Researcher: The target is a DUF1854 domain-containing protein from Pseudomonadota: MTDWRLRESTQGKLALYKGEELVADRVMPVLAFPFSAPNESISIVDEYSKELAWLDRLDQLDAGSQAVVKDYLAVREFRPTVLRITSVSTYSTPSIWTLETDKGSCKFELPTDESIRRLGGSRLVLTHANGMQFIIEDLLALDARSRQILARFMA

The starting design is a 64-residue minibinder: MKSFEELASALRQKAEEAEERGASEAEIGKARLKRSMALRVIRKGNPEQKEEYYSLAQFFLDNN

What does the site look like?

Modeller: The target offers strand residues Val30, Ser43, Val45 and Trp54, a loop running from Ala32 through Phe33, Pro34 and Phe35 to Ser36, and other loops carrying Tyr48, Glu51 and residues 102 to 104. The binder meets it with its second and third helices. All structures and binding effects here are computed predictions, not experimental findings.

Researcher: With the starting design as the reference, take binder mutations Ala8 to Ile, Lys30 to Glu and Leu56 to Ile. Is this candidate predicted to bind better?

Modeller: No, it is predicted to be comparable, so the reference stays. Position 8, in the first helix, makes no lasting target contact, and position 30 only grazes the target with either charge. Ile56 keeps leucine's packing on target Pro34 and adds Phe35. Elsewhere, binder Phe59 gains target Leu83, while binder Gln49 loses its hydrogen bond to Glu40 and binder Tyr53 leaves Phe33. The gains and losses may cancel.

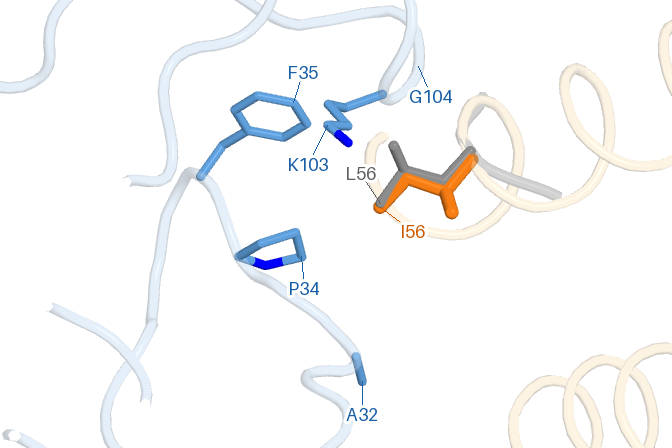
Leu56 to Ile near target Pro34 and Phe35, with the old side chain gray, the new one orange and target residues blue. Here and below, any dashes link polar atoms that lie close in one sampled model; the discussion ignores those that don't recur across predictions.

Researcher: How does Ala26 to Glu with Leu33 to Arg rank against the reference?

Modeller: Far below it, with no reliable binding pose predicted. In the second helix, Leu33 rests on target Val30 and Val45, and Ala26 skims the loop containing Glu47. Arginine would bring a charge onto a nonpolar patch, and glutamate could repel Glu47, so either may be responsible.

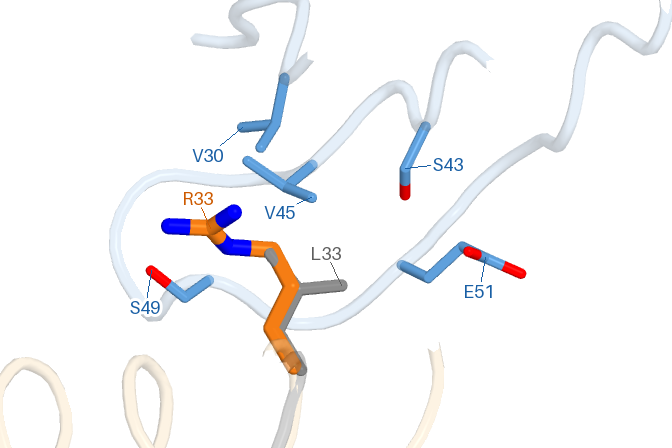
Leu33 to Arg, overlaid on the reference pose near target Val30 and Val45.

Researcher: Does Glu25 to Tyr with Glu52 to Phe sacrifice binding strength?

Modeller: Yes, the predicted loss is large, and the placement becomes uncertain. Binder Glu25 lies against target Tyr48. Glu52, in the third helix, packs on target Phe33 and Phe35 and hydrogen bonds to Ser36 and to the backbone of Phe35 and Ser36. Phenylalanine cannot make those bonds, a plausible cause, although Tyr25 may contribute.

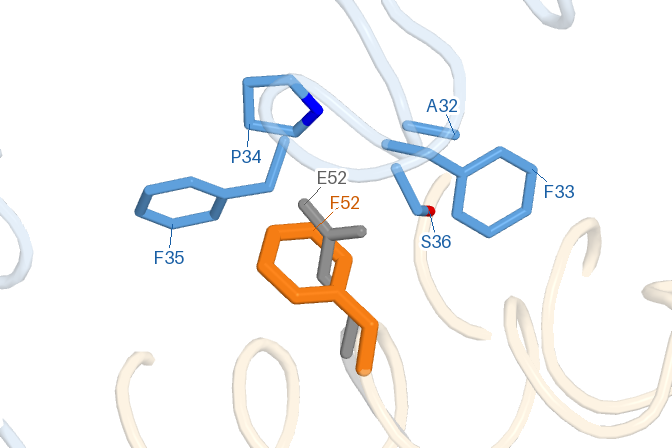
Glu52 to Phe, overlaid on the reference pose beside target Phe33 to Ser36.

Researcher: Is Glu25 to Tyr with Ala26 to Tyr enhancing, neutral or detrimental for affinity?

Modeller: Strongly detrimental in the prediction. The binder adopts a different pose, where Tyr25 packs on target Arg76 instead of Tyr48, and Tyr26 has no persistent partner. Perhaps the adjacent rings are hard to accommodate together beside Tyr48.

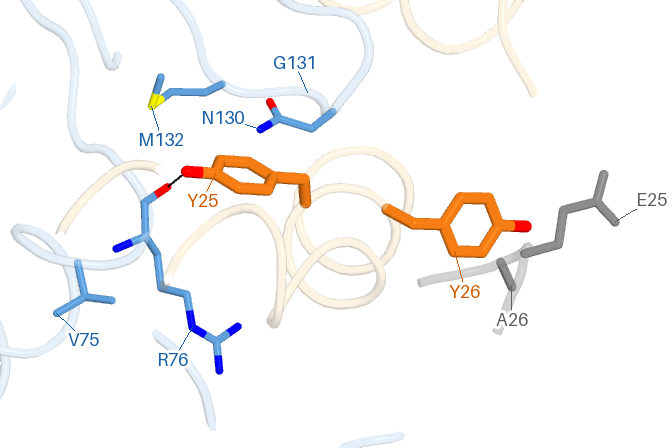
Glu25 to Tyr and Ala26 to Tyr, with the old binder overlaid and target Arg76 and Asn130 drawn.

Researcher: Do Glu25 to Arg, Ala26 to Leu and Leu56 to Ile make a better binder?

Modeller: Yes, this candidate is predicted better and becomes the reference, carrying all three mutations forward. Leu26 packs on target Tyr48, which alanine only brushed. Arg25 keeps its contact with that ring, and its positive charge may suit the nearby target Glu47. Ile56 still sits on Pro34. Fuller cover of Tyr48 is a reasonable explanation, but no mutation is tested alone.

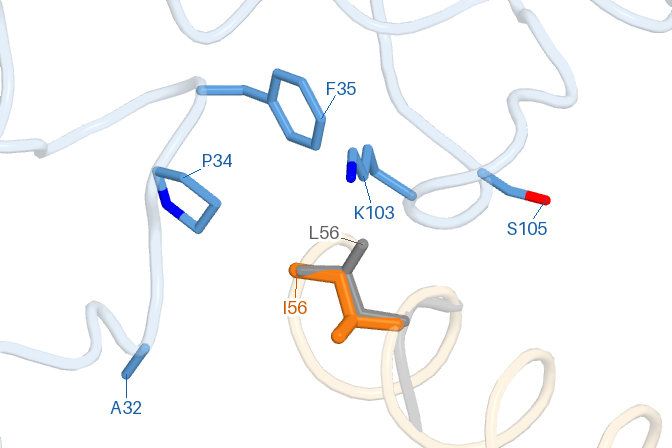
Leu56 to Ile near target Pro34 and Phe35, with the old binder overlaid on the new pose.

Researcher: Where does Met37 to Trp with Gln49 to Lys rank?

Modeller: Far below the reference, and the prediction gives no trustworthy pose. Flexible Met37, in the second helix, fits against target Val30, Ala32 and Trp54, where a large rigid ring may lack room. Gln49 packs on target Phe33 and hydrogen bonds to Glu40. Lysine could in principle pair with that acid, which makes crowding at 37 the likelier, though unproven, cause.

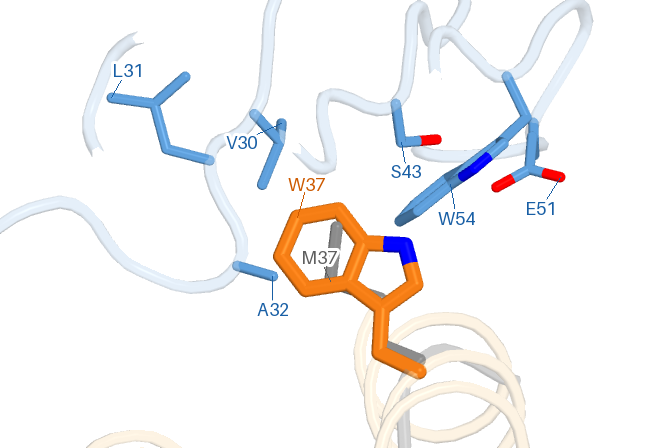
Met37 to Trp, overlaid on the reference pose among target Val30, Ala32 and Trp54.

Researcher: Does Leu26 to Ser with Ile56 to Met cost binding strength?

Modeller: Yes, predicted strength falls. Small, polar Ser26 gives up the packing on target Tyr48 and merely skims the loop, as alanine did. Met56 retains Pro34 and also reaches Phe35, so the visible loss is at 26, which suggests that nonpolar bulk is useful there.

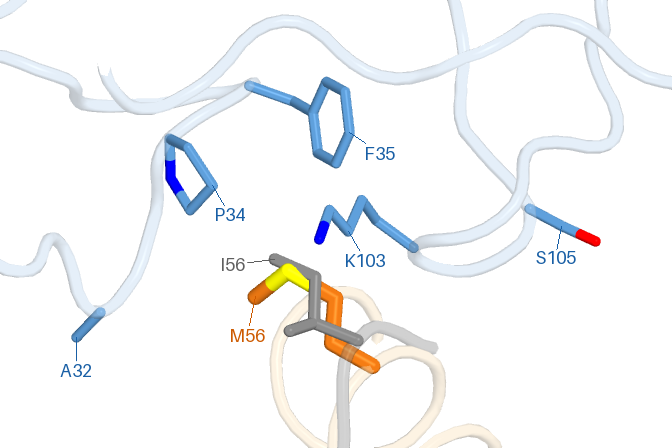
Ile56 to Met beside target Pro34 and Phe35.

Researcher: How would you classify Arg40 to Tyr, Glu51 to Asp and Glu52 to Ile, all on the binder?

Modeller: As strongly detrimental to predicted affinity, with no dependable pose. Arg40, in the second helix, forms a salt bridge with the target's Glu51 and packs on Trp54. Tyrosine removes that charge, while Ile52 cannot hydrogen bond to the Ser36 loop through its side chain. The binder's own Glu51 hardly reaches target Lys107, so shortening it probably matters less.

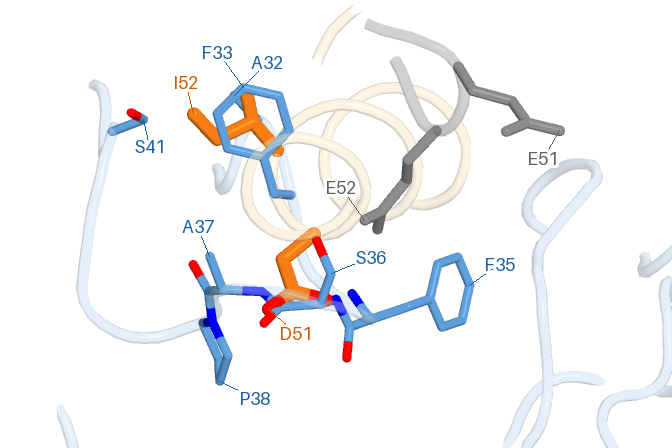
Glu52 to Ile and binder Glu51 to Asp, overlaid on the reference pose near target Phe35 and Ser36.

Researcher: Is the candidate with Leu26 to Phe, Ser55 to His and Phe59 to Tyr the better binder?

Modeller: No, it is predicted to be much worse. Phe26 keeps target Tyr48 and adds Ser49, and His55 packs on Ser105 as serine did. Further along the third helix, Phe59 lies on target Thr101, Asp102 and Gly104 in the reference, whereas Tyr59 keeps only Gly104. These modest changes do not readily explain so large a drop.

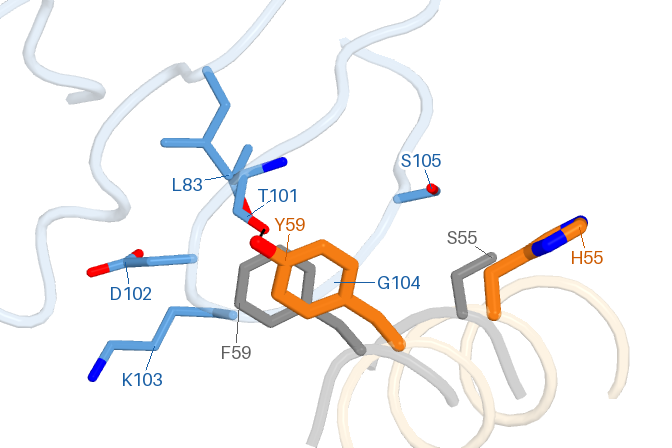
Phe59 to Tyr and Ser55 to His beside target Thr101 to Ser105.

Researcher: How do Leu26 to Ile, Lys30 to Met and Glu52 to Leu compare with the reference?

Modeller: They rank far below it, without a credible predicted pose. Ile26 stays nonpolar at the position facing target Tyr48, and Lys30 has little contact to lose. Leu52 is the main suspect: it is close to glutamate in size but lacks the carboxylate that holds the Ser36 loop.

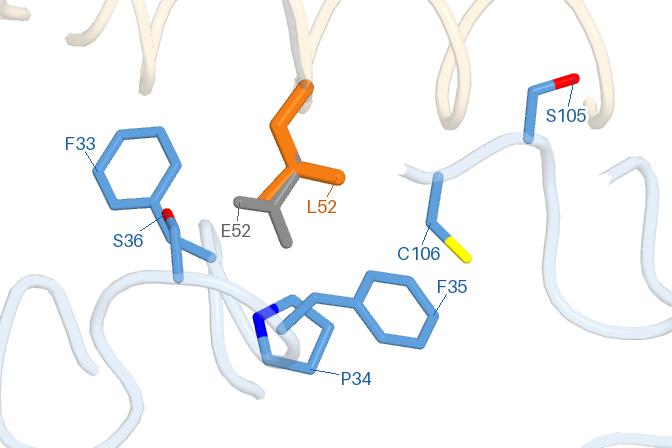
Glu52 to Leu, overlaid on the reference pose beside target Phe35 and Ser36.

Researcher: Is strength sacrificed by Met37 to Gln with Phe59 to Asn?

Modeller: Yes, a great deal of predicted strength. Gln37 keeps target Ala32 and gains a hydrogen bond to Ser43, but leaves Val30 and Trp54. Asn59 trades the ring's contacts for packing on target Lys103. The new bond apparently cannot repay the nonpolar packing lost across these positions.

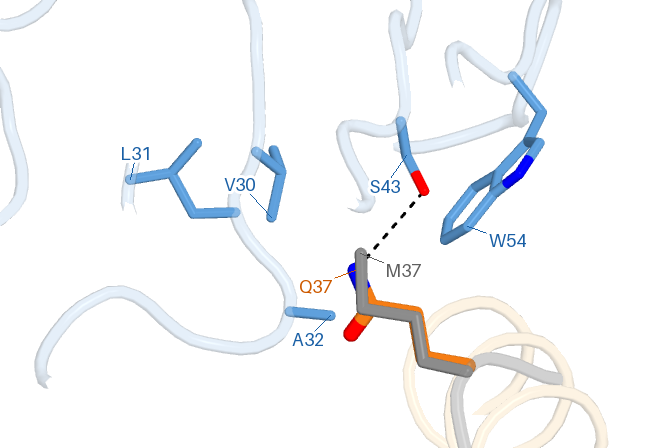
Met37 to Gln near target Ala32, Ser43 and Trp54.

Researcher: What is the effect on affinity of Leu33 to His with Ser55 to Asn?

Modeller: It is predicted to be enhancing, and both mutations pass into the new reference. His33 preserves the packing on target Val30 and Val45 while adding a hydrogen bond to Ser43. Asn55 stays on target Ser105. Binder Gln49 loses its bond to Glu40, and Tyr53 loses Phe33. Histidine's ability to pack and bond at once may explain the gain, though Asn55 could share the credit.

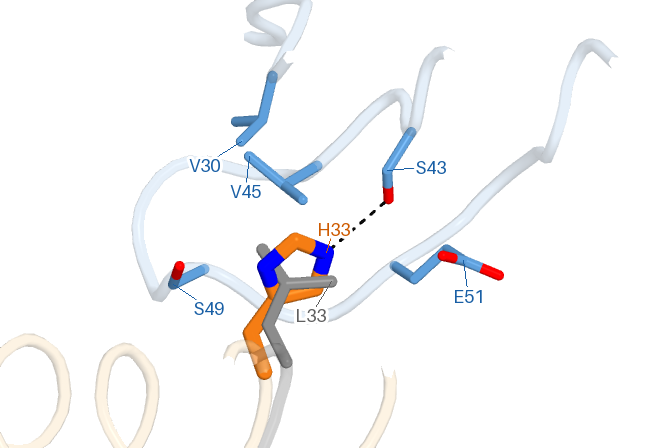
Leu33 to His among target Val30, Ser43 and Val45.

Researcher: Does Glu52 to Arg with Asn55 to Val give a better binder?

Modeller: No, it is predicted far worse, and no pose emerges with confidence. Arginine is polar, but its side chain donates hydrogen bonds, whereas the target's backbone NH groups at Phe35 and Ser36 would need an acceptor like glutamate. Valine also replaces the residue resting on target Ser105, and is less suited to a helix than glutamate or alanine.

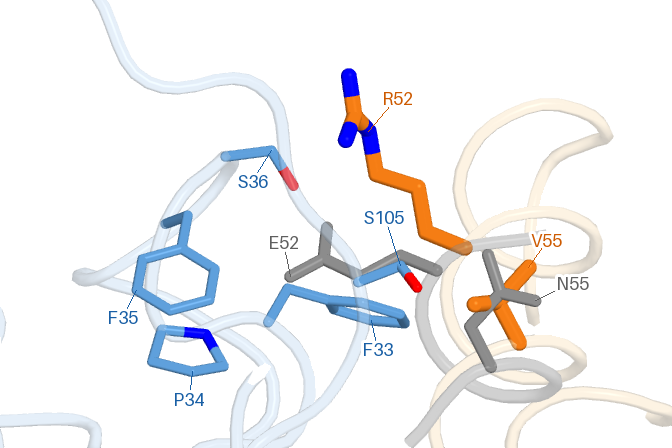
Glu52 to Arg and Asn55 to Val near target Phe35, Ser36 and Ser105.

Researcher: Where would you place Leu26 to Gln with Glu52 to Ala?

Modeller: Far below the reference in predicted binding. Gln26 still packs on target Tyr48, but Ala52 loses the hydrogen bonds and only grazes Phe33. Binder Asn55, Ile56 and Phe59 also lose target Ser105, Phe35 and Gly104, respectively. This suggests that Glu52 anchors the third helix, and that excess bulk cannot be the whole problem with its replacements.

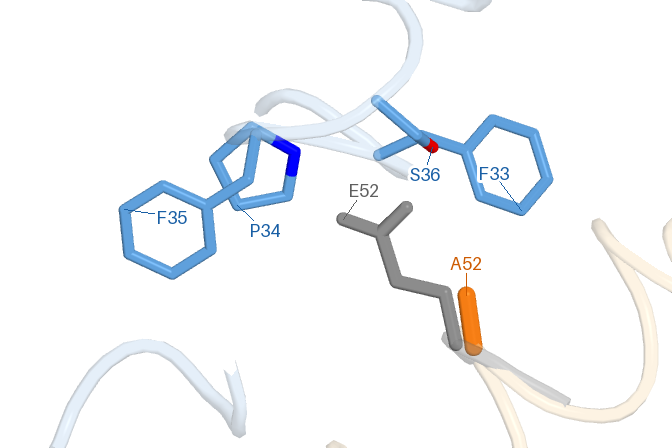
Glu52 to Ala beside target Phe33 to Ser36.

Researcher: Does Arg40 to Gln with Val41 to Leu give up any strength?

Modeller: No, predicted strength is preserved, and the reference stays. Gln40 replaces the salt bridge to target Glu51 with a hydrogen bond and still packs on Trp54. Leu41 extends valine's contact with target Phe33 to Ala32 and Trp54. Binder Gln49 regains Glu40 and Tyr53 regains Phe33, while Asn55 loses Ser105. The salt bridge therefore seems dispensable, at least with this extra packing.

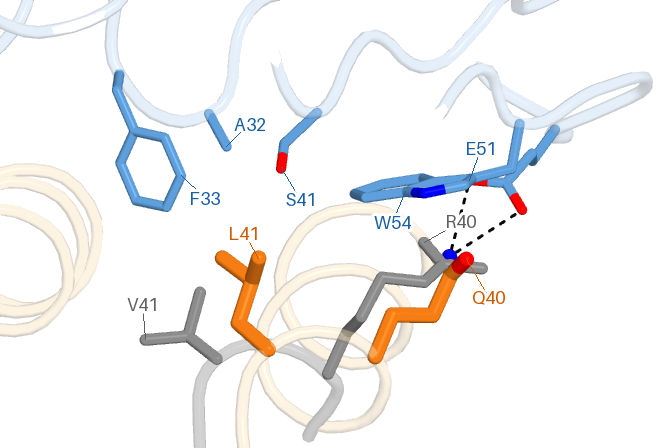
Val41 to Leu and Arg40 to Gln near target Phe33, Glu51 and Trp54.

Researcher: Are Glu48 to Leu, Tyr53 to Leu and Phe59 to Tyr together enhancing, neutral or detrimental?

Modeller: Detrimental, as modelled. All lie in the third helix. Leu48 loses a faint contact with target Ser36, and Leu53 only brushes Ala32, which tyrosine packs against. Tyr59 keeps target Asp102 and Gly104 and adds Lys103, so the lost packing at 53 is the more evident explanation.

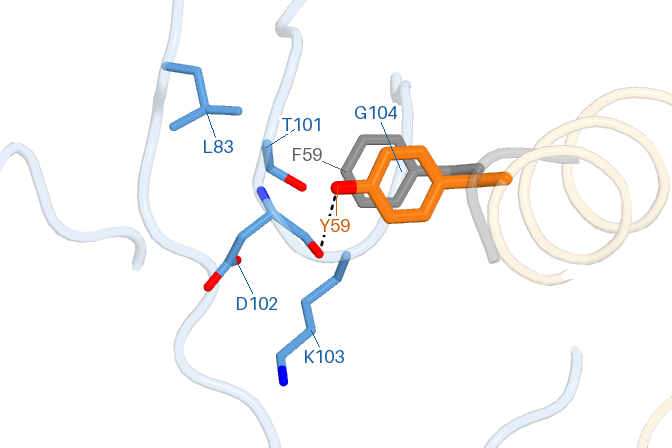
Phe59 to Tyr beside target Asp102, Lys103 and Gly104.

Researcher: Which design comes out best overall?

Modeller: The one combining Glu25 to Arg, Ala26 to Leu, Leu33 to His, Ser55 to Asn and Leu56 to Ile. It is predicted to bind far better than the start, with a confidently modelled interface: MKSFEELASALRQKAEEAEERGASRLEIGKARHKRSMALRVIRKGNPEQKEEYYNIAQFFLDNN

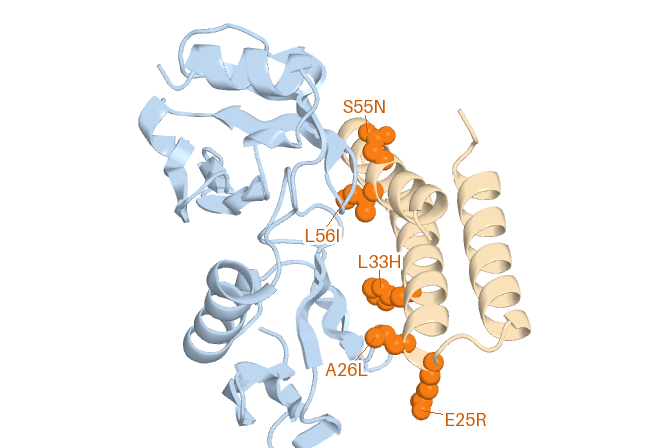
The final complex, with the target pale blue, the binder pale orange and side chains that differ from the start as orange spheres.

Researcher: What does this target want from a binder?

Modeller: The predictions favor glutamate at binder position 52, hydrogen bonding to the target's Phe35 and Ser36. Every candidate replacing it fares far worse, though each carries other mutations too. Around it, they favor nonpolar packing: Met37 on target Ala32 and Trp54, valine or leucine at 41 on Phe33, Tyr53 on Ala32, Ile56 on Pro34 and Phe35, and Phe59 by Gly104.

They also favor Arg25 and Leu26 against target Tyr48, His33 covering Val30 and Val45 while bonding to Ser43, Asn55 on Ser105, and a hydrogen bond donor at 40 facing target Glu51. They disfavor combinations that remove the carboxylate at 52, put arginine at 33, place tryptophan or glutamine at 37, or put aromatic rings at 25 or 26.